Designing a minibinder against a bacterial DUF1824 family protein

The target was a bacterial protein of the DUF1824 family, possibly a single domain of it, and the binder was a helical minibinder of 66 residues.

Target sequence: MTETIATRPLSEAERRLAQWMLEQGGPAASSFLEQLACAEATMWRCACGCASFDFKVTGQPVAPPGVGLLGDFMVDEGADSYGVFIYQSDGILSGVEVYGLGGDAPKTLPEPQQLRPLPLGVLG

Starting binder sequence: NAAERRRLFYEIQFAFRRISEKYDNASPEQQAEYFALREEFKPFLNMSVDQMRDILRRLEALLAKL

A model of the two together, with the target as the first chain:
Amino acid sequence: MTETIATRPLSEAERRLAQWMLEQGGPAASSFLEQLACAEATMWRCACGCASFDFKVTGQPVAPPGVGLLGDFMVDEGADSYGVFIYQSDGILSGVEVYGLGGDAPKTLPEPQQLRPLPLGVLG
Amino acid sequence: NAAERRRLFYEIQFAFRRISEKYDNASPEQQAEYFALREEFKPFLNMSVDQMRDILRRLEALLAKL
Repeated sequence: MTETIATRPLSEAERRLAQWMLEQGGPAASSFLEQLACAEATMWRCACGCASFDFKVTGQPVAPPGVGLLGDFMVDEGADSYGVFIYQSDGILSGVEVYGLGGDAPKTLPEPQQLRPLPLGVLG
Repeated sequence: NAAERRRLFYEIQFAFRRISEKYDNASPEQQAEYFALREEFKPFLNMSVDQMRDILRRLEALLAKL
């Protein structure tokens, strides 16, 4: 049996961003909105201090390792531009990752209106 | 190719995450190695596939010590 992990409520910013990203990701991503409605965050914090966070979906185990991409976006801030993606693993909503596009990952989450699709070819 | 670079990018991000989960119990040398790899990977848009493979290998080696 998996031990109960400590969780916290998603912040308003986390919930808004995750909802928007799932809505934008098409039918496959939108199917995870029911999980988001039952999700809290784990207590994990990135050592870098960035705004990335993990979900714990009520009634589901912690998502296993893996990145099943649901949505892939960026925020254009010139030299401070960064990426944001939302992902699942084994059918369980897993996390939101922020990362720098040449600089540091942001320490706060963007507002949904700041997000643009990640341009084709940026990652490879 | 583009698909390989994309795969490596996500694998590297996941490796950083796994190390971050164990960070507080890592030695000062291991903590420094983590941040050195983060600094080295920052310009990933200009990295070749071989350079990204090297970053991943080093991250996996670090993770194995934790």

The site on the target spanned several strands and the segments around them. The strands carried hydrophobic and aromatic residues (Leu69, Phe85, Tyr87, Tyr99) alongside acidic ones (Asp54, Asp72, Glu97). Bordering them were the loops Trp44 to Cys48, Pro65 to Val67 and Leu101 to Asp104, and a helical stretch containing Val122 and Leu123.

Each candidate was made by swapping one or two binder residues in the running best, which at first was the starting design. All structures and binding effects were computed, not measured.

With L45M, in a binder loop, predicted affinity stayed about the same. Leu45 had rested against the target's Leu101 and Val122, whereas methionine reached only Leu101. The binder's Arg5 also lost its hydrogen bond to the backbone of target Leu123. Neither lost contact seemed to matter much, and the swap was not kept.

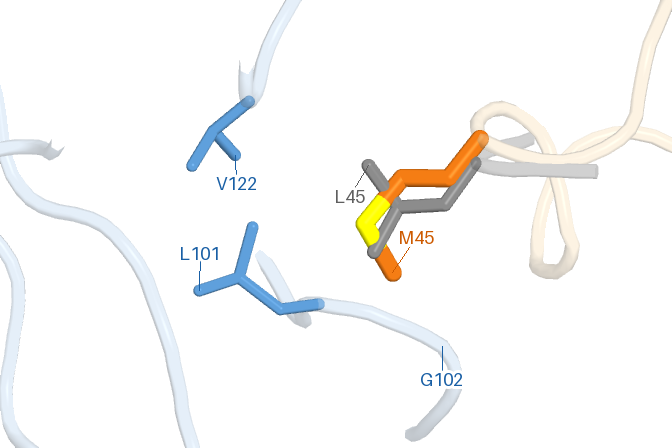
The L45M swap near target Leu101, Gly102 and Val122, with the old side chain in gray, the new one in orange and the target's residues in blue. Each close-up shows one of several predicted models, with close polar atoms joined by dashes; the text counts only contacts that most of the models share.

K42Y, in the binder's second helix, was predicted to bind worse and was dropped. Lys42 had lain against target Gly103 and Asp104, forming a salt bridge with the latter. Tyrosine lacks the positive charge for that pairing, which may explain the decline, but the candidate could not be placed reliably on the target, so its contacts were unknown.

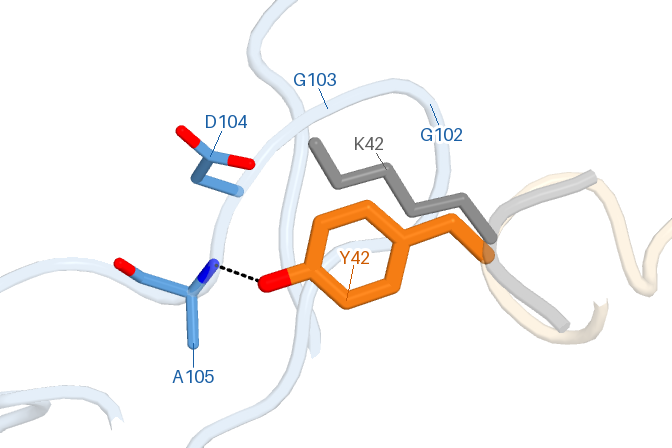
The K42Y swap beside the target segment from Gly102 to Ala105.

Y10F, in the first helix, left the modelled interaction essentially unchanged and was not adopted. Tyr10 had sat among target Val67, Leu69, Phe85 and Leu123 and hydrogen-bonded to Asp72. Phenylalanine gave up that bond and the Val67 contact but kept the rest, while binder Lys42 lost its packing against target Asp104. The tyrosine hydroxyl appeared dispensable.

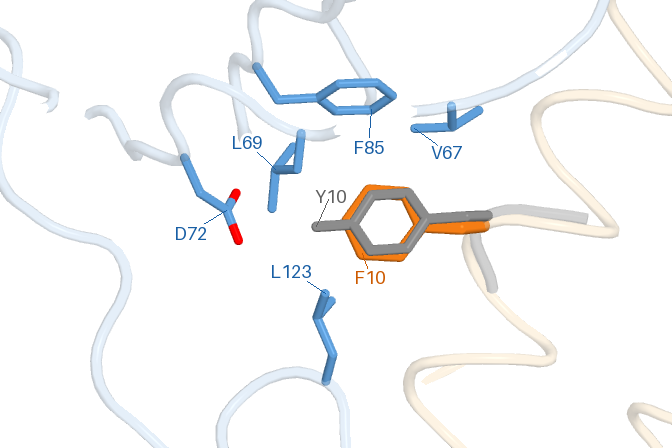
The Y10F swap among target Val67, Leu69, Asp72, Phe85 and Leu123.

Y34I, in the second helix, was computed to be unfavorable and was discarded. Tyr34 had leaned on target Ala47. A shorter, branched isoleucine might not reach that loop, or might disturb the binder's own packing, but the candidate's position was too uncertain to tell.

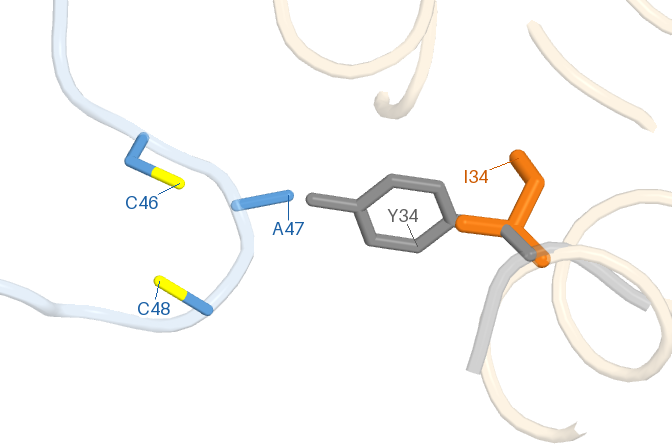
The Y34I candidate laid onto the earlier design's pose, with target Cys46, Ala47 and Cys48.

Y10M was predicted to bind about as well as the running best, which stayed in place. Of the tyrosine's partners on the target, methionine retained only Phe85. The contacts did not explain why losing so much packing cost so little, but this first-helix position evidently did not require a ring.

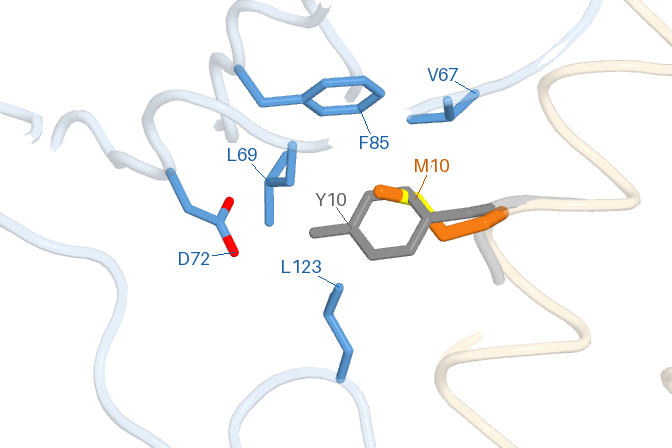
The Y10M swap with target Val67, Leu69, Asp72, Phe85 and Leu123.

With S20Q, in the first helix, predicted affinity fell, and serine was retained. Ser20 had hydrogen-bonded to the backbone of target Ala47. No dependable arrangement emerged for the glutamine candidate, though a longer side chain may fit poorly where the helix runs so close to the target's loop.

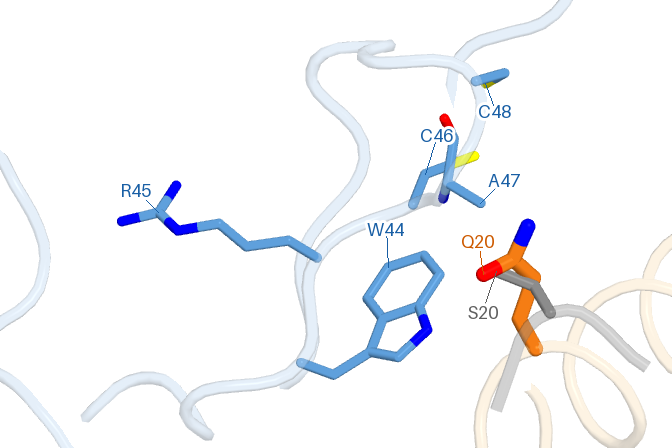
The S20Q swap beside the target loop from Trp44 to Cys48.

R6Q, early in the first helix, was computed to be neutral and was not kept. Glutamine preserved the arginine's contact with target Leu123 but not its salt bridge to Asp72, and binder Arg5 lost its hydrogen bond to the target backbone. The salt bridge seemed to add little, as is common when water competes for charged groups.

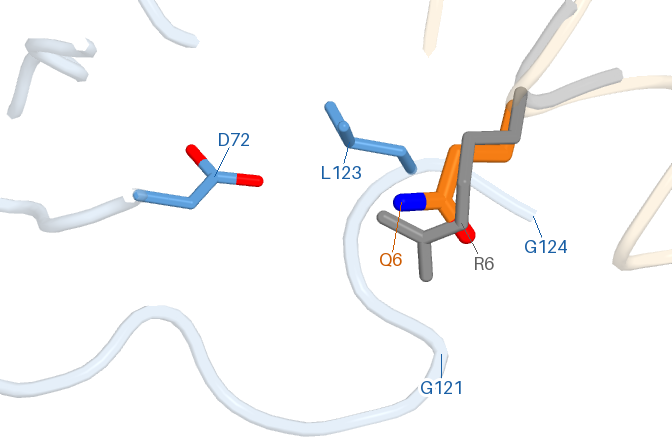
The R6Q swap near target Asp72, Gly121, Leu123 and Gly124.

A2G, at the start of the first helix, made no real difference to predicted affinity and was set aside. Ala2 had touched the target's terminal Gly124, which glycine only grazed, and binder Lys42 again lost its packing against target Asp104. A methyl group at this edge apparently contributed little.

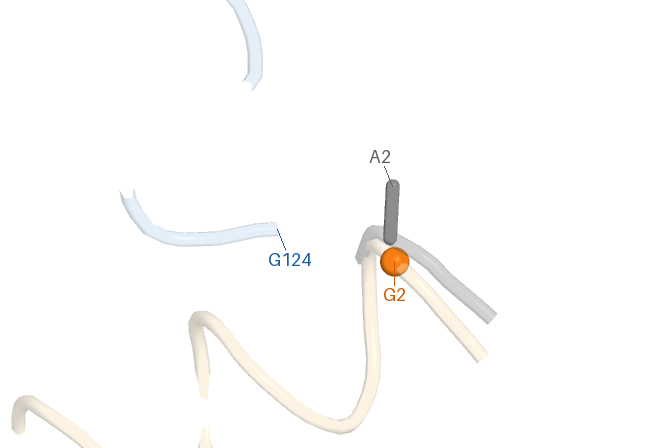
The A2G swap next to target Gly124.

R17W and S20K, made together in the first helix, were predicted to bind far worse and were rejected. Arg17 had lain against target Trp44 and formed a salt bridge with Asp54, while Ser20 had bonded to the target's Ala47 backbone. The candidate had no trustworthy placement. Losing the charge pair and crowding the loop with larger side chains were both plausible causes, and the effects of the swaps could not be separated.

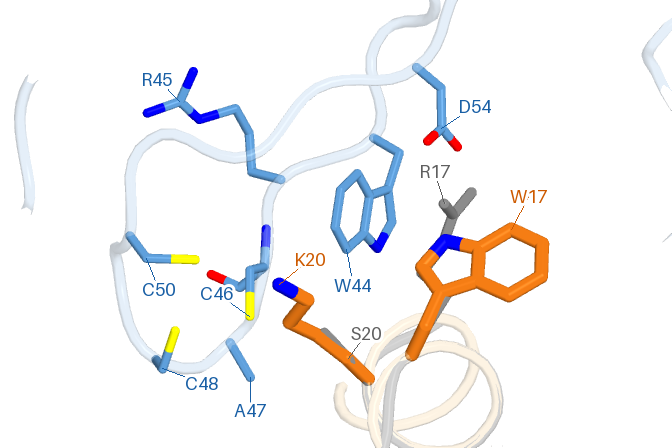
The candidate with R17W and S20K laid onto the earlier design's pose, with target Trp44 to Cys48, Cys50 and Asp54.

When R6Y in the first helix was paired with K42E in the second, the modelled interaction got weaker, and neither was kept. The swaps removed the positive charges that had paired with target Asp72 and Asp104, respectively, and the new contacts could not be established. Repulsion between binder Glu42 and target Asp104 would fit the earlier K42Y result, but the tyrosine could also have contributed.

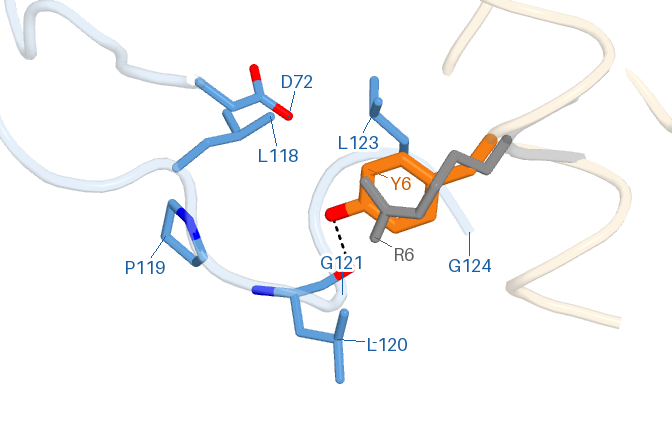
The R6Y swap with target Asp72, Leu118 to Gly121, Leu123 and Gly124.

F14M, in the middle of the first helix, was predicted to bind better and became the running best. Phe14 had rested on target Pro65, whereas methionine lay against Val67 and Tyr87. Its flexible hydrophobic chain probably settled between the target's loop and strand more easily than a rigid ring could.

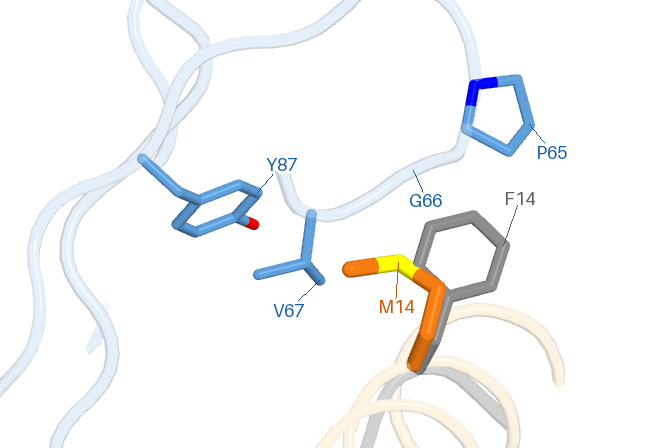
The F14M swap among target Pro65, Gly66, Val67 and Tyr87.

With S20D in the first helix and L45M in the loop, predicted affinity rose, and both swaps were carried forward. In the running best, Ser20 had touched target Trp44 and hydrogen-bonded to it and to the Ala47 backbone. Aspartate kept all of this and added packing against target Cys46 and Ala47, although binder Tyr34 lost its contact with the latter. Met45 again held target Leu101 and let go of Val122. Since L45M alone had been neutral earlier, the close fit of the short, polar aspartate was the likelier cause, though S20D was never tried by itself.

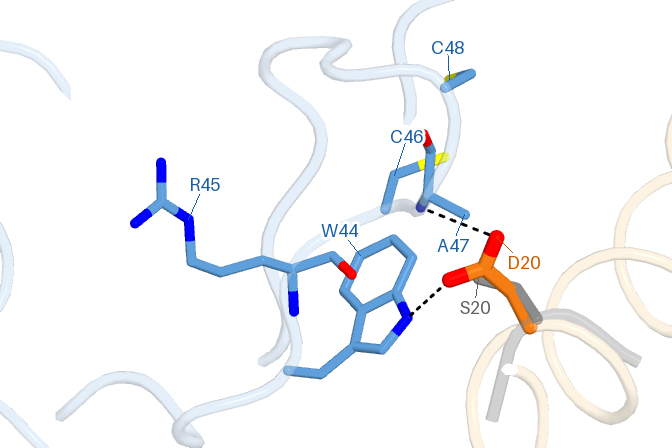
The S20D swap beside target Trp44, Arg45, Cys46, Ala47 and Cys48.

R6E left predicted affinity roughly level and was not adopted. Glutamate still touched target Leu123, but the salt bridge to target Asp72 disappeared, as did the hydrogen bond from binder Tyr10 to that residue. Tolerance of a reversed charge again suggested that polar contacts at this end of the first helix counted for little.

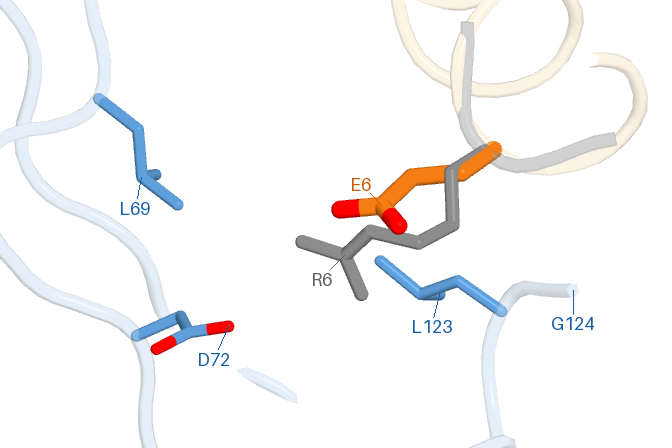
The R6E swap near target Leu69, Asp72, Leu123 and Gly124.

With E21H, late in the first helix, the modelled interaction got stronger, and this candidate became the running best. Glu21 had held a negative charge close to target Asp54. Histidine instead hydrogen-bonded to that aspartate and packed against target Trp44. Nearby, binder Arg17 gained hydrogen bonds to the backbone of target Phe53 and Val96, and binder Met14 reached target Gly66. Exchanging a repulsion for a hydrogen bond probably let this stretch of helix seat more closely.

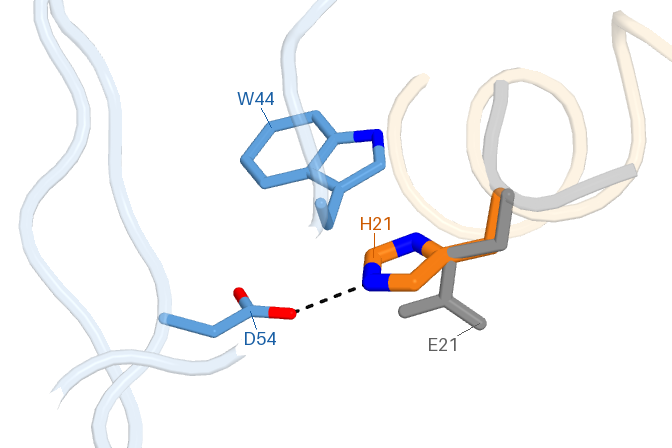
The E21H swap with target Trp44 and Asp54.

R6E, tried again on the new running best, was once more computed to be neutral and was left out. Glutamate kept the contact with target Leu123 but put a like charge near Asp72 in place of the salt bridge. Binder Arg5 gained a hydrogen bond to the backbone of target Gly124, while binder Phe44 lost touch with target Leu101. These changes may have been minor or may have offset one another.

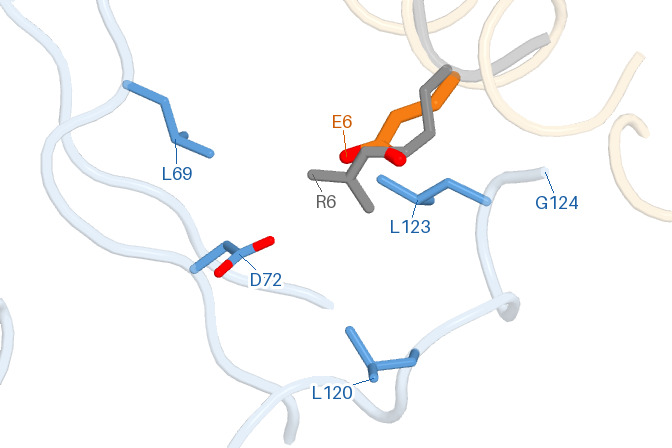
The R6E swap with target Leu69, Asp72, Leu120, Leu123 and Gly124.

R17E, in the first helix, was predicted to bind worse, so arginine stayed. By then Arg17 had salt bridges to target Asp54 and Glu97, hydrogen bonds to Tyr87 and the backbone of Phe53 and Val96, and packing against Trp44 and Tyr87. Glutamate retained only the Trp44 contact and the Tyr87 hydrogen bond, and binder Met14 lost target Gly66. Placing a negative charge beside the acidic residues that arginine had paired with was the likely penalty.

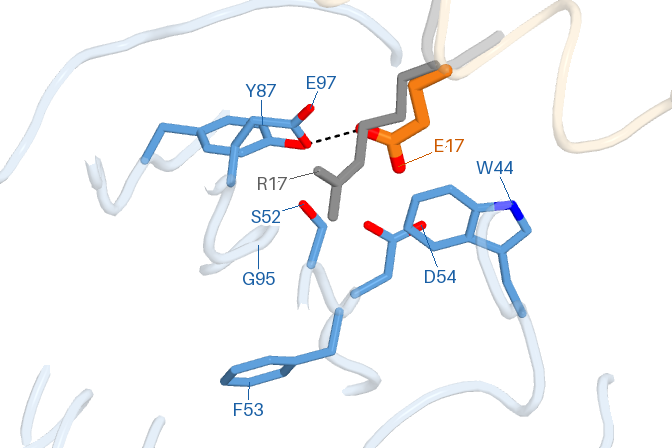
The R17E swap among target Trp44, Phe53, Asp54, Tyr87 and Glu97.

The combination of R5V in the first helix and F44L in the loop was computed to be strongly unfavorable and was dropped. Valine kept the arginine's contact with target Gly124 and added Leu123. Phe44 had spanned target Tyr99, Leu101 and Leu123, but leucine reached only Leu101. The binder's Ala2, Tyr10 and Lys42 also lost contact with target Gly124, Leu123 and Gly103, respectively, while its Gln13 gained target Phe85. The missing ring seemed a likely cause, but neither swap was tested alone.

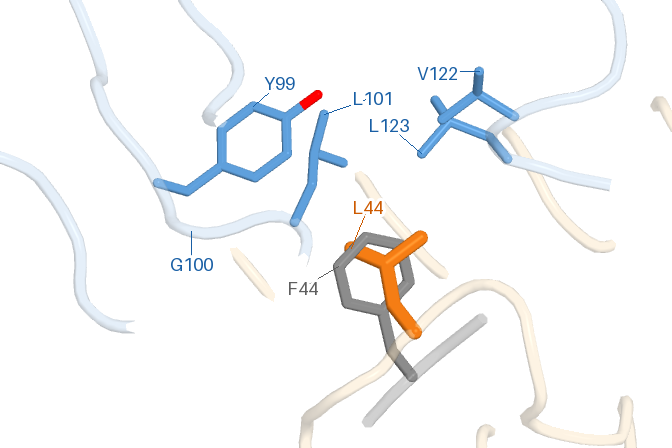
The F44L swap near target Tyr99, Gly100, Leu101, Val122 and Leu123.

With Q13Y, midway along the first helix, the modelled interaction was about as strong as before, and the swap was not kept. Gln13 had only brushed target Phe85, Glu97 and Tyr99, whereas tyrosine made fuller contact with Glu97 and Tyr99. Why that added packing brought no gain was not evident.

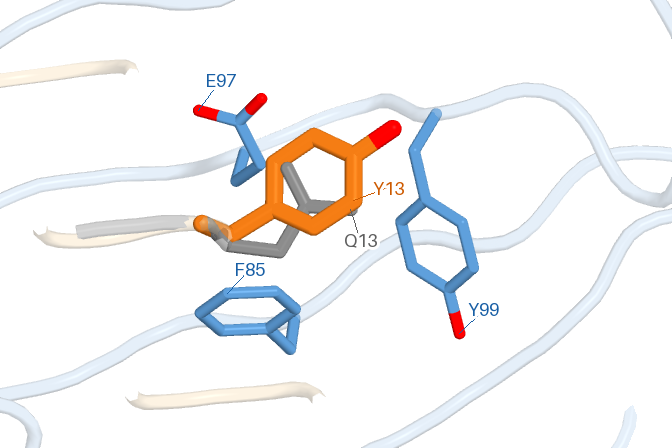
The Q13Y swap beside target Phe85, Glu97 and Tyr99.

The best design overall carried F14M, S20D, E21H and L45M. It was predicted to bind far better than the starting design, and its interface was modelled with confidence.

Final binder sequence: NAAERRRLFYEIQMAFRRIDHKYDNASPEQQAEYFALREEFKPFMNMSVDQMRDILRRLEALLAKL

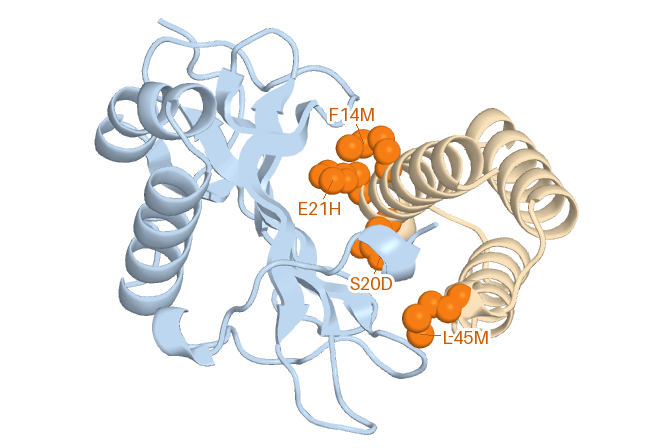
The whole final complex, with the target in pale blue, the binder in pale orange and the side chains that differ from the start as orange spheres.

Taken together, the predictions favored a binder whose first helix complemented the target around Trp44, Asp54, Tyr87 and Glu97. On the binder, that meant arginine at 17 to pair with the acidic residues, a hydrogen-bonding histidine at 21, a flexible hydrophobic methionine at 14, and probably a short polar residue such as aspartate at 20. They also favored keeping binder Lys42 opposite target Asp104, keeping binder Tyr34 even though its direct contact later disappeared, and, less certainly, keeping binder Phe44 against target Tyr99, Leu101 and Leu123. Binder positions 2, 6, 10, 13 and 45 tolerated the single swaps tried without gaining from them. The predictions argued against negative charge at binder positions 17 and 21, long side chains at 20, loss of the positive charge at 42, and shrinking the side chains at 5 and 44 together.